Designing an antibody Fv against a DUF6953 family protein

The target is a DUF6953 family protein from Mycobacteriales.

Target sequence: MSTTKEDIACWMIKQFDDQRTISQYAMVTRIKKTFGPEWVYKNENGNPAIHKGVLAEFRKLHNGSIVWDKSYRQWKDTRNKEN

Starting Fv, numbered sequentially along each chain: VH: EVQLQQSGAELVKPGASVKLSCTASGFTSDNLRIHWVKQRPEQGLEWIGRIVISDGATKYDPKFQGKATITADTSSNTAYLQLSSLTSEDTAVYYCARGSTLDYWGQGTTLTVSS VL: DIVLTQSQKFMSTSVGDRVSVTCKASQNIQKFLAWYQQKPGQSPKALIYSAKMRFSGVPDRFTGSGSGTDFTLTISNVQSEDLAEYFCQQYKSNIYTFGGGTKLEIK

Backbone model:
């Protein structure tokens, strides 16, 4: 059974059920362990990174409700603040 | 193991109010969401609303506005569902469920509204 | 509100068969569709999220498919313990809604 970019993106969204804030490092570690190393890489700066196609699907699915903080390299779930 | 433990069955008279509880245990989460779902005999499932335990943020289906009030106690990871001005239409099993995809469900609390 | 319609309220099948339960949304919900199983006298149990992702412990004979407005839960090699009511549910909106349910009888 082959894993798709969308499968990983859907799974990423579910990770926030337990944690409001998840760092890129933590997410990379979990994706590597769960889906394998082909979905992660080290970028030009040597930092751990997620497959760009997976990130594109992730952004499409959460549609801005899980906000990226560039300064801390982490995502924050803001779905409870949409009132 | 993750568990959602609900309070016991209630038998109440029309016009009264009742407060049902749901306690989450067996996990660590700073983003715990508890949803309340109503099921009447031979009826489908109706979503009432949800609360984010850590900050008390709520969302309700408009048809339960004024009927249901969802509150929480962060220290005990407990959510409450208060139902007011009870009628026979409120007779149902009430479930709590956890997570954005309702991945864990409590055992249900039977509420009977009878004169 | 987003209305979910399960057009078949009751279905009958036999052990070993393949059965499909459908769910149609009144508007595009992307992949934000989950499936639940409720056996007689029990709480609902989560089967599928994001239209096709199985929860841990769910047998692989349960498969979900679809996107947008048309979704299907397929049970291959039906077992006697699959006697249950099956509900779809959308979580695209901040206000969740359920389908009306499909009761599966095993002959």

All structures and binding effects described here are predicted by computation; none has been measured.

1. The first candidate pairs VH N31D with VL K31A and is expected to be a much weaker binder than the starting design. In CDR-H1, VH N31 hydrogen-bonds to target R20, D77 and the F16 backbone, while aspartate contacts only R20. A likely reason is that its carboxylate cannot donate hydrogen bonds as the amide does. In CDR-L1, VL A31 gives up the lysine's salt bridge to target E6. The start remains the working design.

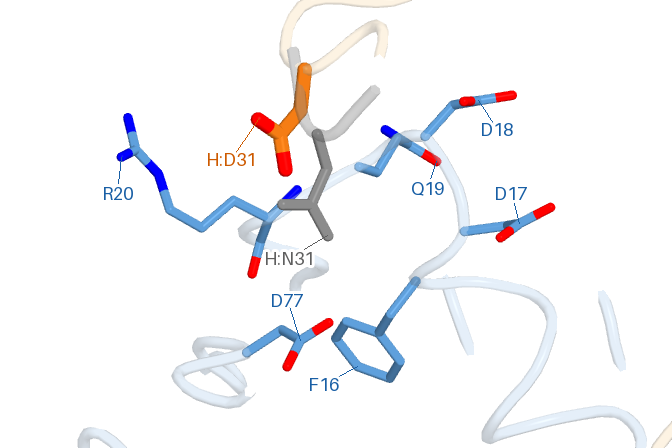
VH N31D near target F16, R20 and D77, with the old side chain gray, the new one orange and target residues blue. Only one of the repeated predictions is pictured each time, with dashes for its possible hydrogen bonds; the text counts only contacts that most of the models share.

2. VL F32Y with VL Y49E is computed to be unfavorable. Y32 still rests against target L61 and adds a hydrogen bond to its backbone. At framework position 49, glutamate trades the tyrosine's packing on target C10 and K14 for a salt bridge to K14. Exposed polar contacts may not repay the loss of aromatic packing. Neither mutation is kept.

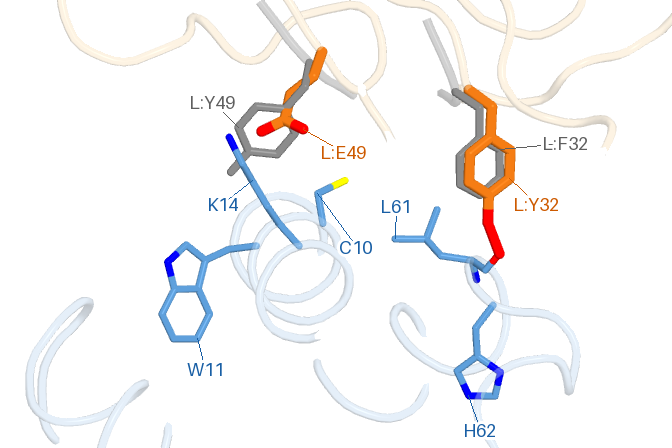
VL F32Y and Y49E with target C10, K14 and L61.

3. With VH V52F, VH A57V and VL K52R, the candidate is expected to be a stronger binder. In CDR-H2, the larger F52 lies against target R79 as well as N80, while position 57 still only grazes N80. In CDR-L2, R52 keeps the salt bridge to target D7, packs against M1 and D7, and hydrogen-bonds to the S2 backbone. These additions plausibly outweigh losses elsewhere, including the salt bridge from VL K31 to target E6. All three mutations enter the working design.

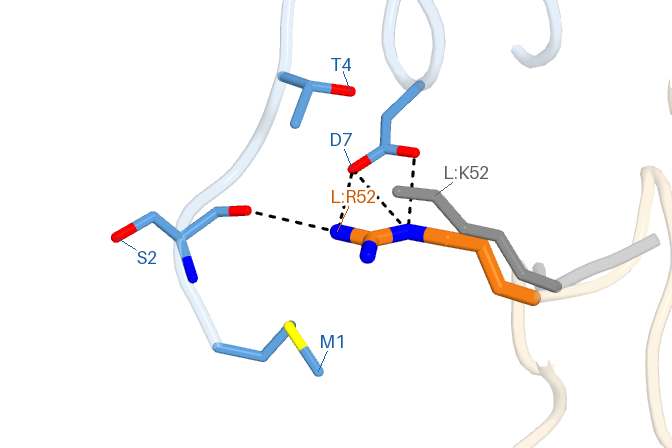
VL K52R with target M1, S2 and D7.

4. Next come VL K31R and VL M53L, a pair computed to be favorable. K31 now only leans on target E6, whereas arginine extends along E6, D7 and C10 and forms a salt bridge with D7. L53 contacts D7 as methionine did. The arginine's reach along this acidic helix is the likelier explanation, though it is not tested alone. Both are carried forward.

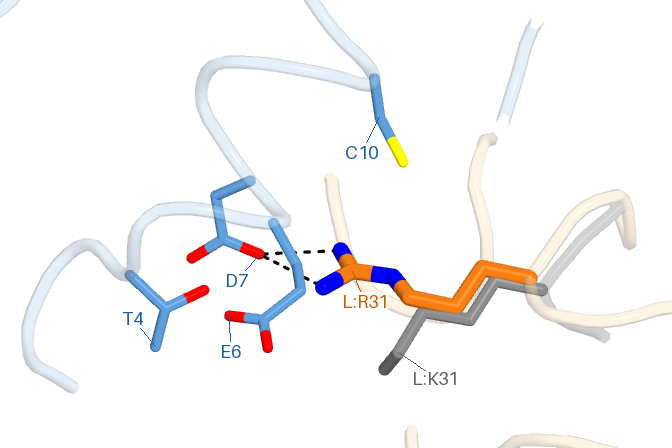
VL K31R with target E6, D7 and C10.

5. Combining VH D30Y and R98Y with VL Y49S and F55W is expected to give a much weaker binder. VH Y30 loses the aspartate's hydrogen bond to the target R20 backbone, and neighboring N31 lets go of F16 and R20. VH Y98 reduces a salt bridge with target D18 to a hydrogen bond. Neither VL replacement keeps its predecessor's packing against target K14. With losses on both chains, no single cause stands out, and the working design stays.

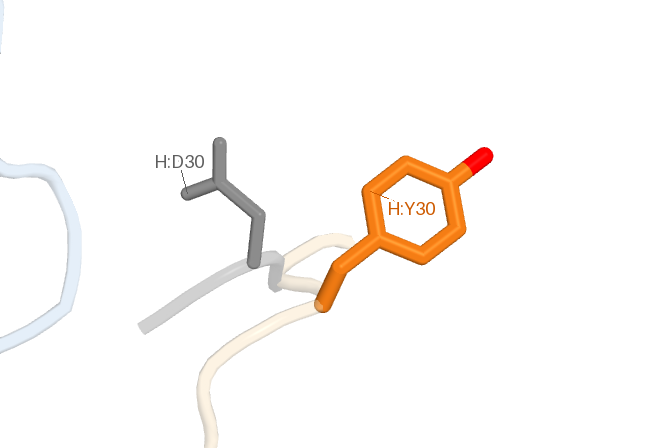
VH D30Y, with the old binder laid onto the new pose and no target residue close enough to draw.

6. The set VH N31L, VH D103E and VL F55I is computed to be unfavorable and is dropped. Leucine is close to asparagine in size but has no polar side-chain atoms, so the hydrogen bonds to target F16, R20 and D77 disappear. Nearby VH S29, D30 and R33 lose polar contacts too. VH E103 preserves the salt bridge to target K14, while VL I55 no longer reaches that lysine. Again, the result suggests that CDR-H1 depends on the amide of N31.

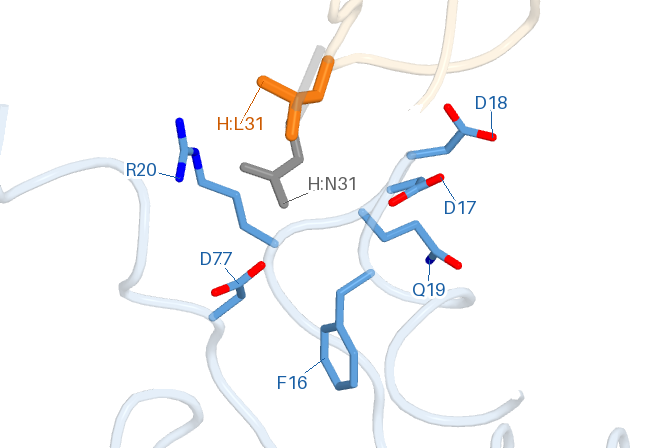
VH N31L with target F16, R20 and D77.

7. For VH R33T, T101A and D103E with VL N94S, predicted binding is essentially unchanged. VH T33 loses a salt bridge to target D77 but also removes a positive charge from beside R79. VH A101 gives up a hydrogen bond to target K14, while E103 keeps its salt bridge there and no longer crowds acidic D17. VL N94 had only a marginal contact to lose. Relief of repulsion may offset the missing bonds. The working design is retained.

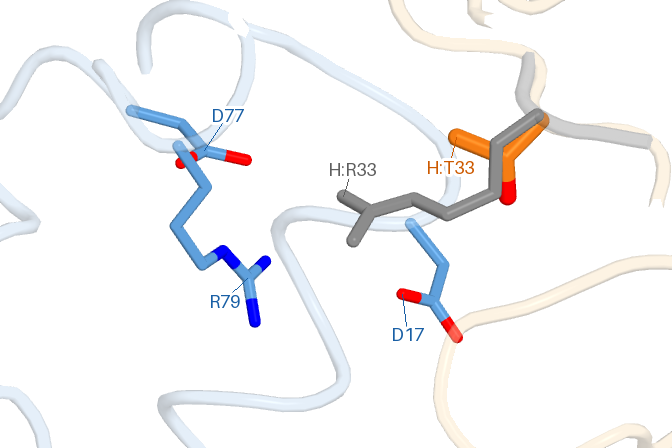
VH R33T with target D17, D77 and R79.

8. A candidate carrying VH D103N, VL S50I and VL L53H is expected to be a much weaker binder. Unlike glutamate, neutral asparagine at VH 103 cannot form the salt bridge to target K14. VL I50 stays against target C10, and H53 moves from D7 to C10. The whole pose shifts, perhaps because the charge pair is gone or because bulkier residues crowd the helix. None is adopted.

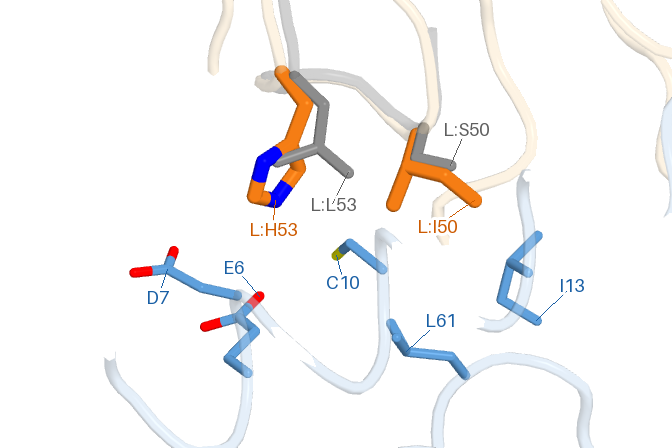
VL L53H and S50I near target D7 and C10, with the old binder laid onto the new pose.

9. Three conservative or modest changes, VL Q30H, R31K and L53I, are together computed to be unfavorable. Lysine retains the charge at 31 but contacts only target E6, losing the D7 salt bridge and the packing on C10. I53 loosens its contact with D7, and position 30 remains at the edge of target K60 and L61. This near reversal of candidate 4 suggests that shape and reach matter beyond charge. The working design keeps R31 and L53.

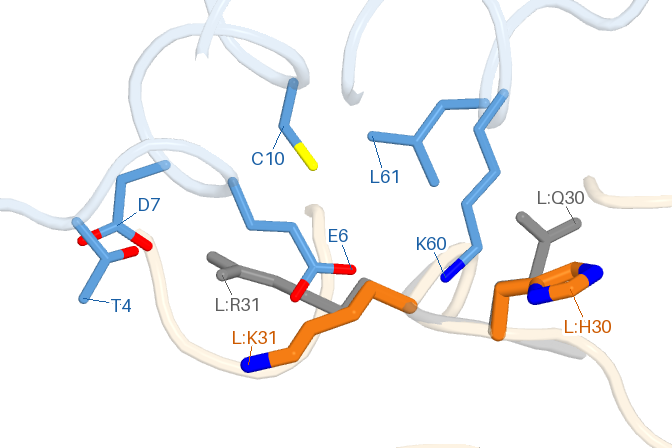
VL R31K and Q30H with target E6, D7, C10, K60 and L61.

10. VH S29R, I53P, S54A and G99D together make what is expected to be a stronger binder. R29 keeps the hydrogen bond to the target D17 backbone and forms a salt bridge with D18, which VH R98 relinquishes. VH D30 and N31 gain contact with target R20 and Q19, respectively. P53 and A54 have no lasting target contact, and D99, in CDR-H3, packs against target D17 despite their like charges. A better-seated CDR-H1 may explain the gain. All four join the working design.

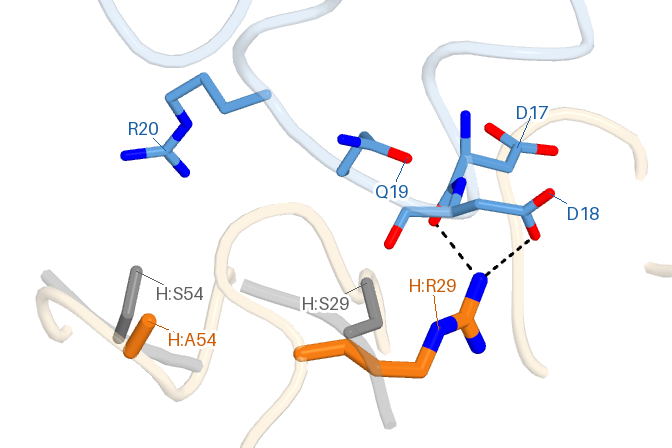
VH S29R and S54A with target D17, D18 and R20.

11. The combination VH R29S, D30T and F52I is computed to be unfavorable, so it is set aside. Serine replaces the salt bridge to target D18 with a backbone hydrogen bond and packing. T30 still bonds to the target R20 backbone but holds that residue less extensively, and I52 contacts N80 as phenylalanine did. VH R33 also loses a salt bridge it had been making with target D17. Poorer charge pairing with D17 and D18 is a plausible cause.

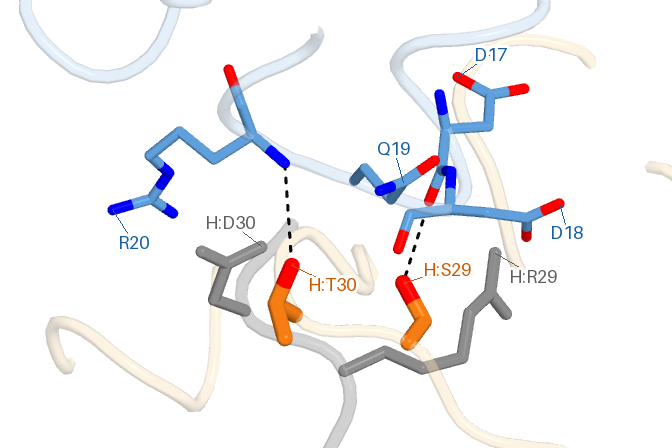
VH D30T and R29S with target D17, D18 and R20.

12. With VH R50E and VL F32Y, the Fv is expected to be a much weaker binder. VH 50 hardly contacts the target before or after its charge is reversed, yet the pose shifts. VH R29 and D30 lose hydrogen bonds, and VH R29 and R33 end up near target R30 and R20, respectively, all positively charged. VL Y32 bonds to the target L61 backbone but loses the packing. The local contacts do not reveal what drives the shift. Both mutations are discarded.

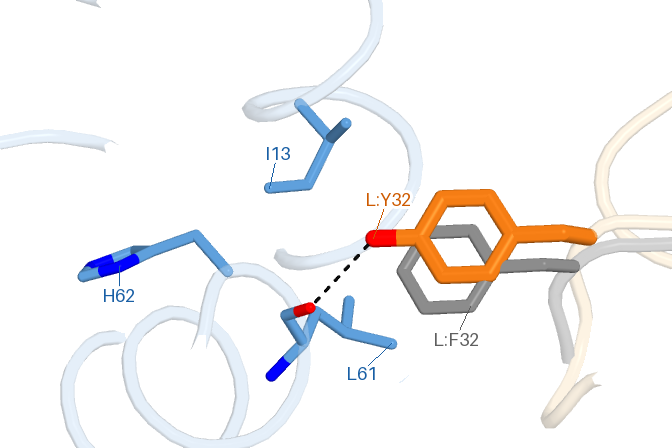
VL F32Y with target I13, L61 and H62.

13. VH R33N plus VL F32L is computed to be strongly unfavorable. N33 loses salt bridges to target D17 and D77, VH D30 releases R20, and the smaller VL L32 no longer reaches L61. Removing R33 was tolerated in candidate 7, but it did not then bridge to D17, and the accompanying mutations differed. Either its larger role or the missing VL ring could account for the difference. The working design is unchanged.

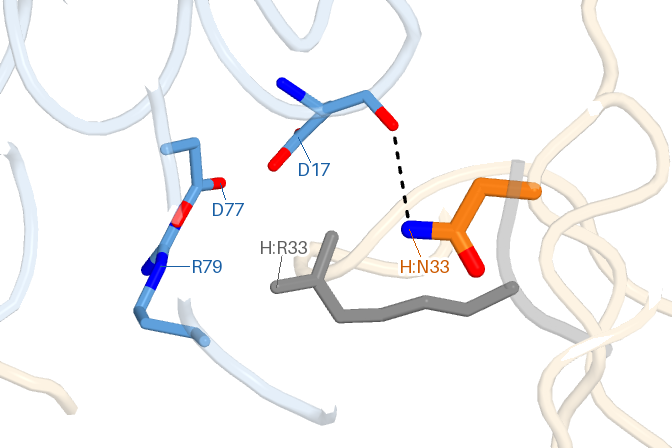
VH R33N with target D17, D77 and R79.

14. Introducing VH D99E with VL F32Y, Y49I and S50I is expected to yield a much weaker binder. No reliable pose emerges, so the new contacts cannot be read. In the working design, these positions lie against target D17, L61, K14 and C10, respectively. Reshaping so many contact points together may spoil the fit, but that is conjecture. Nothing is carried forward.

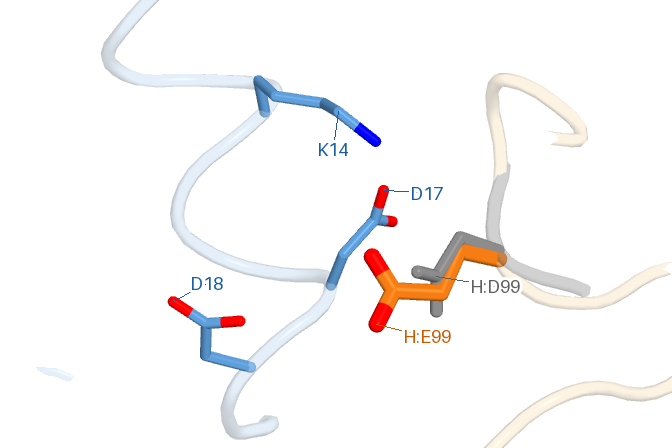
VH D99E near target K14, D17 and D18, with the variant laid onto the earlier design's pose.

15. The pair VH L32Q and VL R31I is computed to be unfavorable. VH 32 only brushes target D17 in either form. VL I31 packs against target E6, C10 and L61 but cannot make the D7 salt bridge. VH R29 and VL Q30 also lose hydrogen bonds to the target backbone. Hydrophobic contact appears to be a poor substitute for the arginine, which stays.

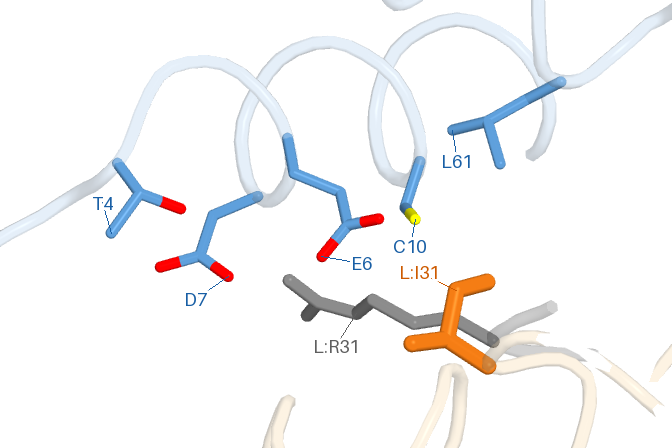
VL R31I with target E6, D7, C10 and L61.

16. A candidate with VH R29G, VH S100T, VL R31P and VL Y49D is expected to be a much weaker binder and is not kept. Its pose is too uncertain to interpret. The mutations remove the arginines that paired with target D18 and D7, replace the ring against K14, and alter the serine bonded to D17. Glycine and proline may also disturb the loop backbones.

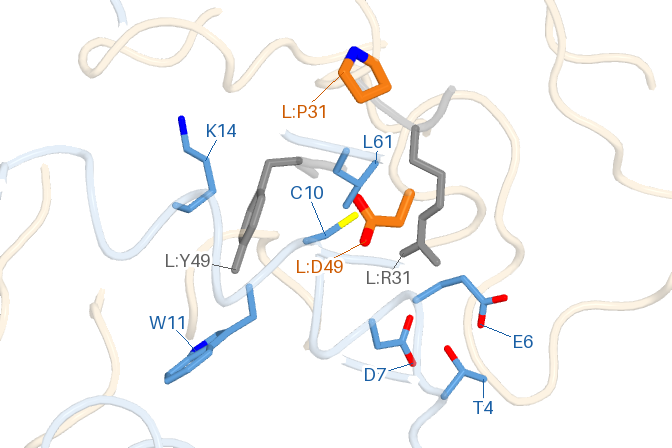
VL R31P and Y49D with target D7, C10 and K14.

The best design overall is candidate 10, which accumulates VH S29R, V52F, I53P, S54A, A57V and G99D with VL K31R, K52R and M53L. It is expected to be a much stronger binder than the start, and its interface is modelled with confidence.

Final sequence: VH: EVQLQQSGAELVKPGASVKLSCTASGFTRDNLRIHWVKQRPEQGLEWIGRIFPADGVTKYDPKFQGKATITADTSSNTAYLQLSSLTSEDTAVYYCARDSTLDYWGQGTTLTVSS VL: DIVLTQSQKFMSTSVGDRVSVTCKASQNIQRFLAWYQQKPGQSPKALIYSARLRFSGVPDRFTGSGSGTDFTLTISNVQSEDLAEYFCQQYKSNIYTFGGGTKLEIK

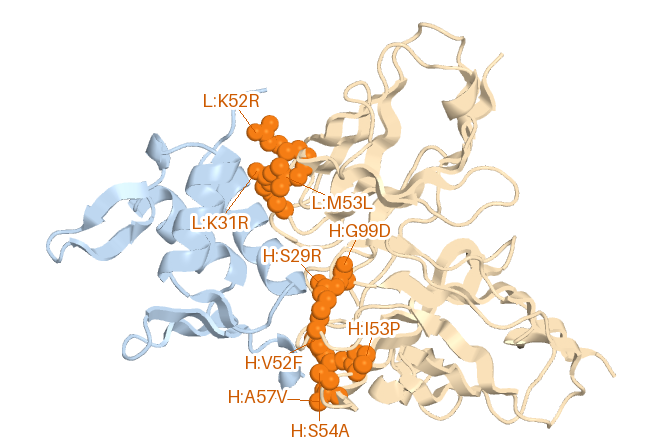
The final complex, with the target pale blue, the binder pale orange and side chains that differ from the start as orange spheres.

What does this target want from a binder? Since mutations were always tested in groups, each preference is an inference. Along target F16 to R20 and at D77, the predictions favor a polar CDR-H1: arginine at VH 29 for D18, aspartate at 30 for the R20 backbone, and the amide of N31. VH R33 pairs with target D17 and D77, although its importance seems to depend on context. VH D55 and S100, respectively, add polar contacts to target R20 and D17, and VH F52 rests on N80.

On the target's first helix, the predictions favor arginines at VL 31 and 52 for D7, with small VL S50 against C10 and L53 against D7. Target K14 is best met by an acidic side chain at VH 103 and the ring of VL Y49, and target L61 by VL F32.

The predictions argue against replacing VH N31, neutralizing VH 103, reversing the charge at VH 50, substituting VL R31 even with lysine, or giving up the aromatic ring at VL 49. Tyrosine at VL 32 appears only in candidates expected to be weaker binders, a reminder that an added hydrogen bond need not improve an interface.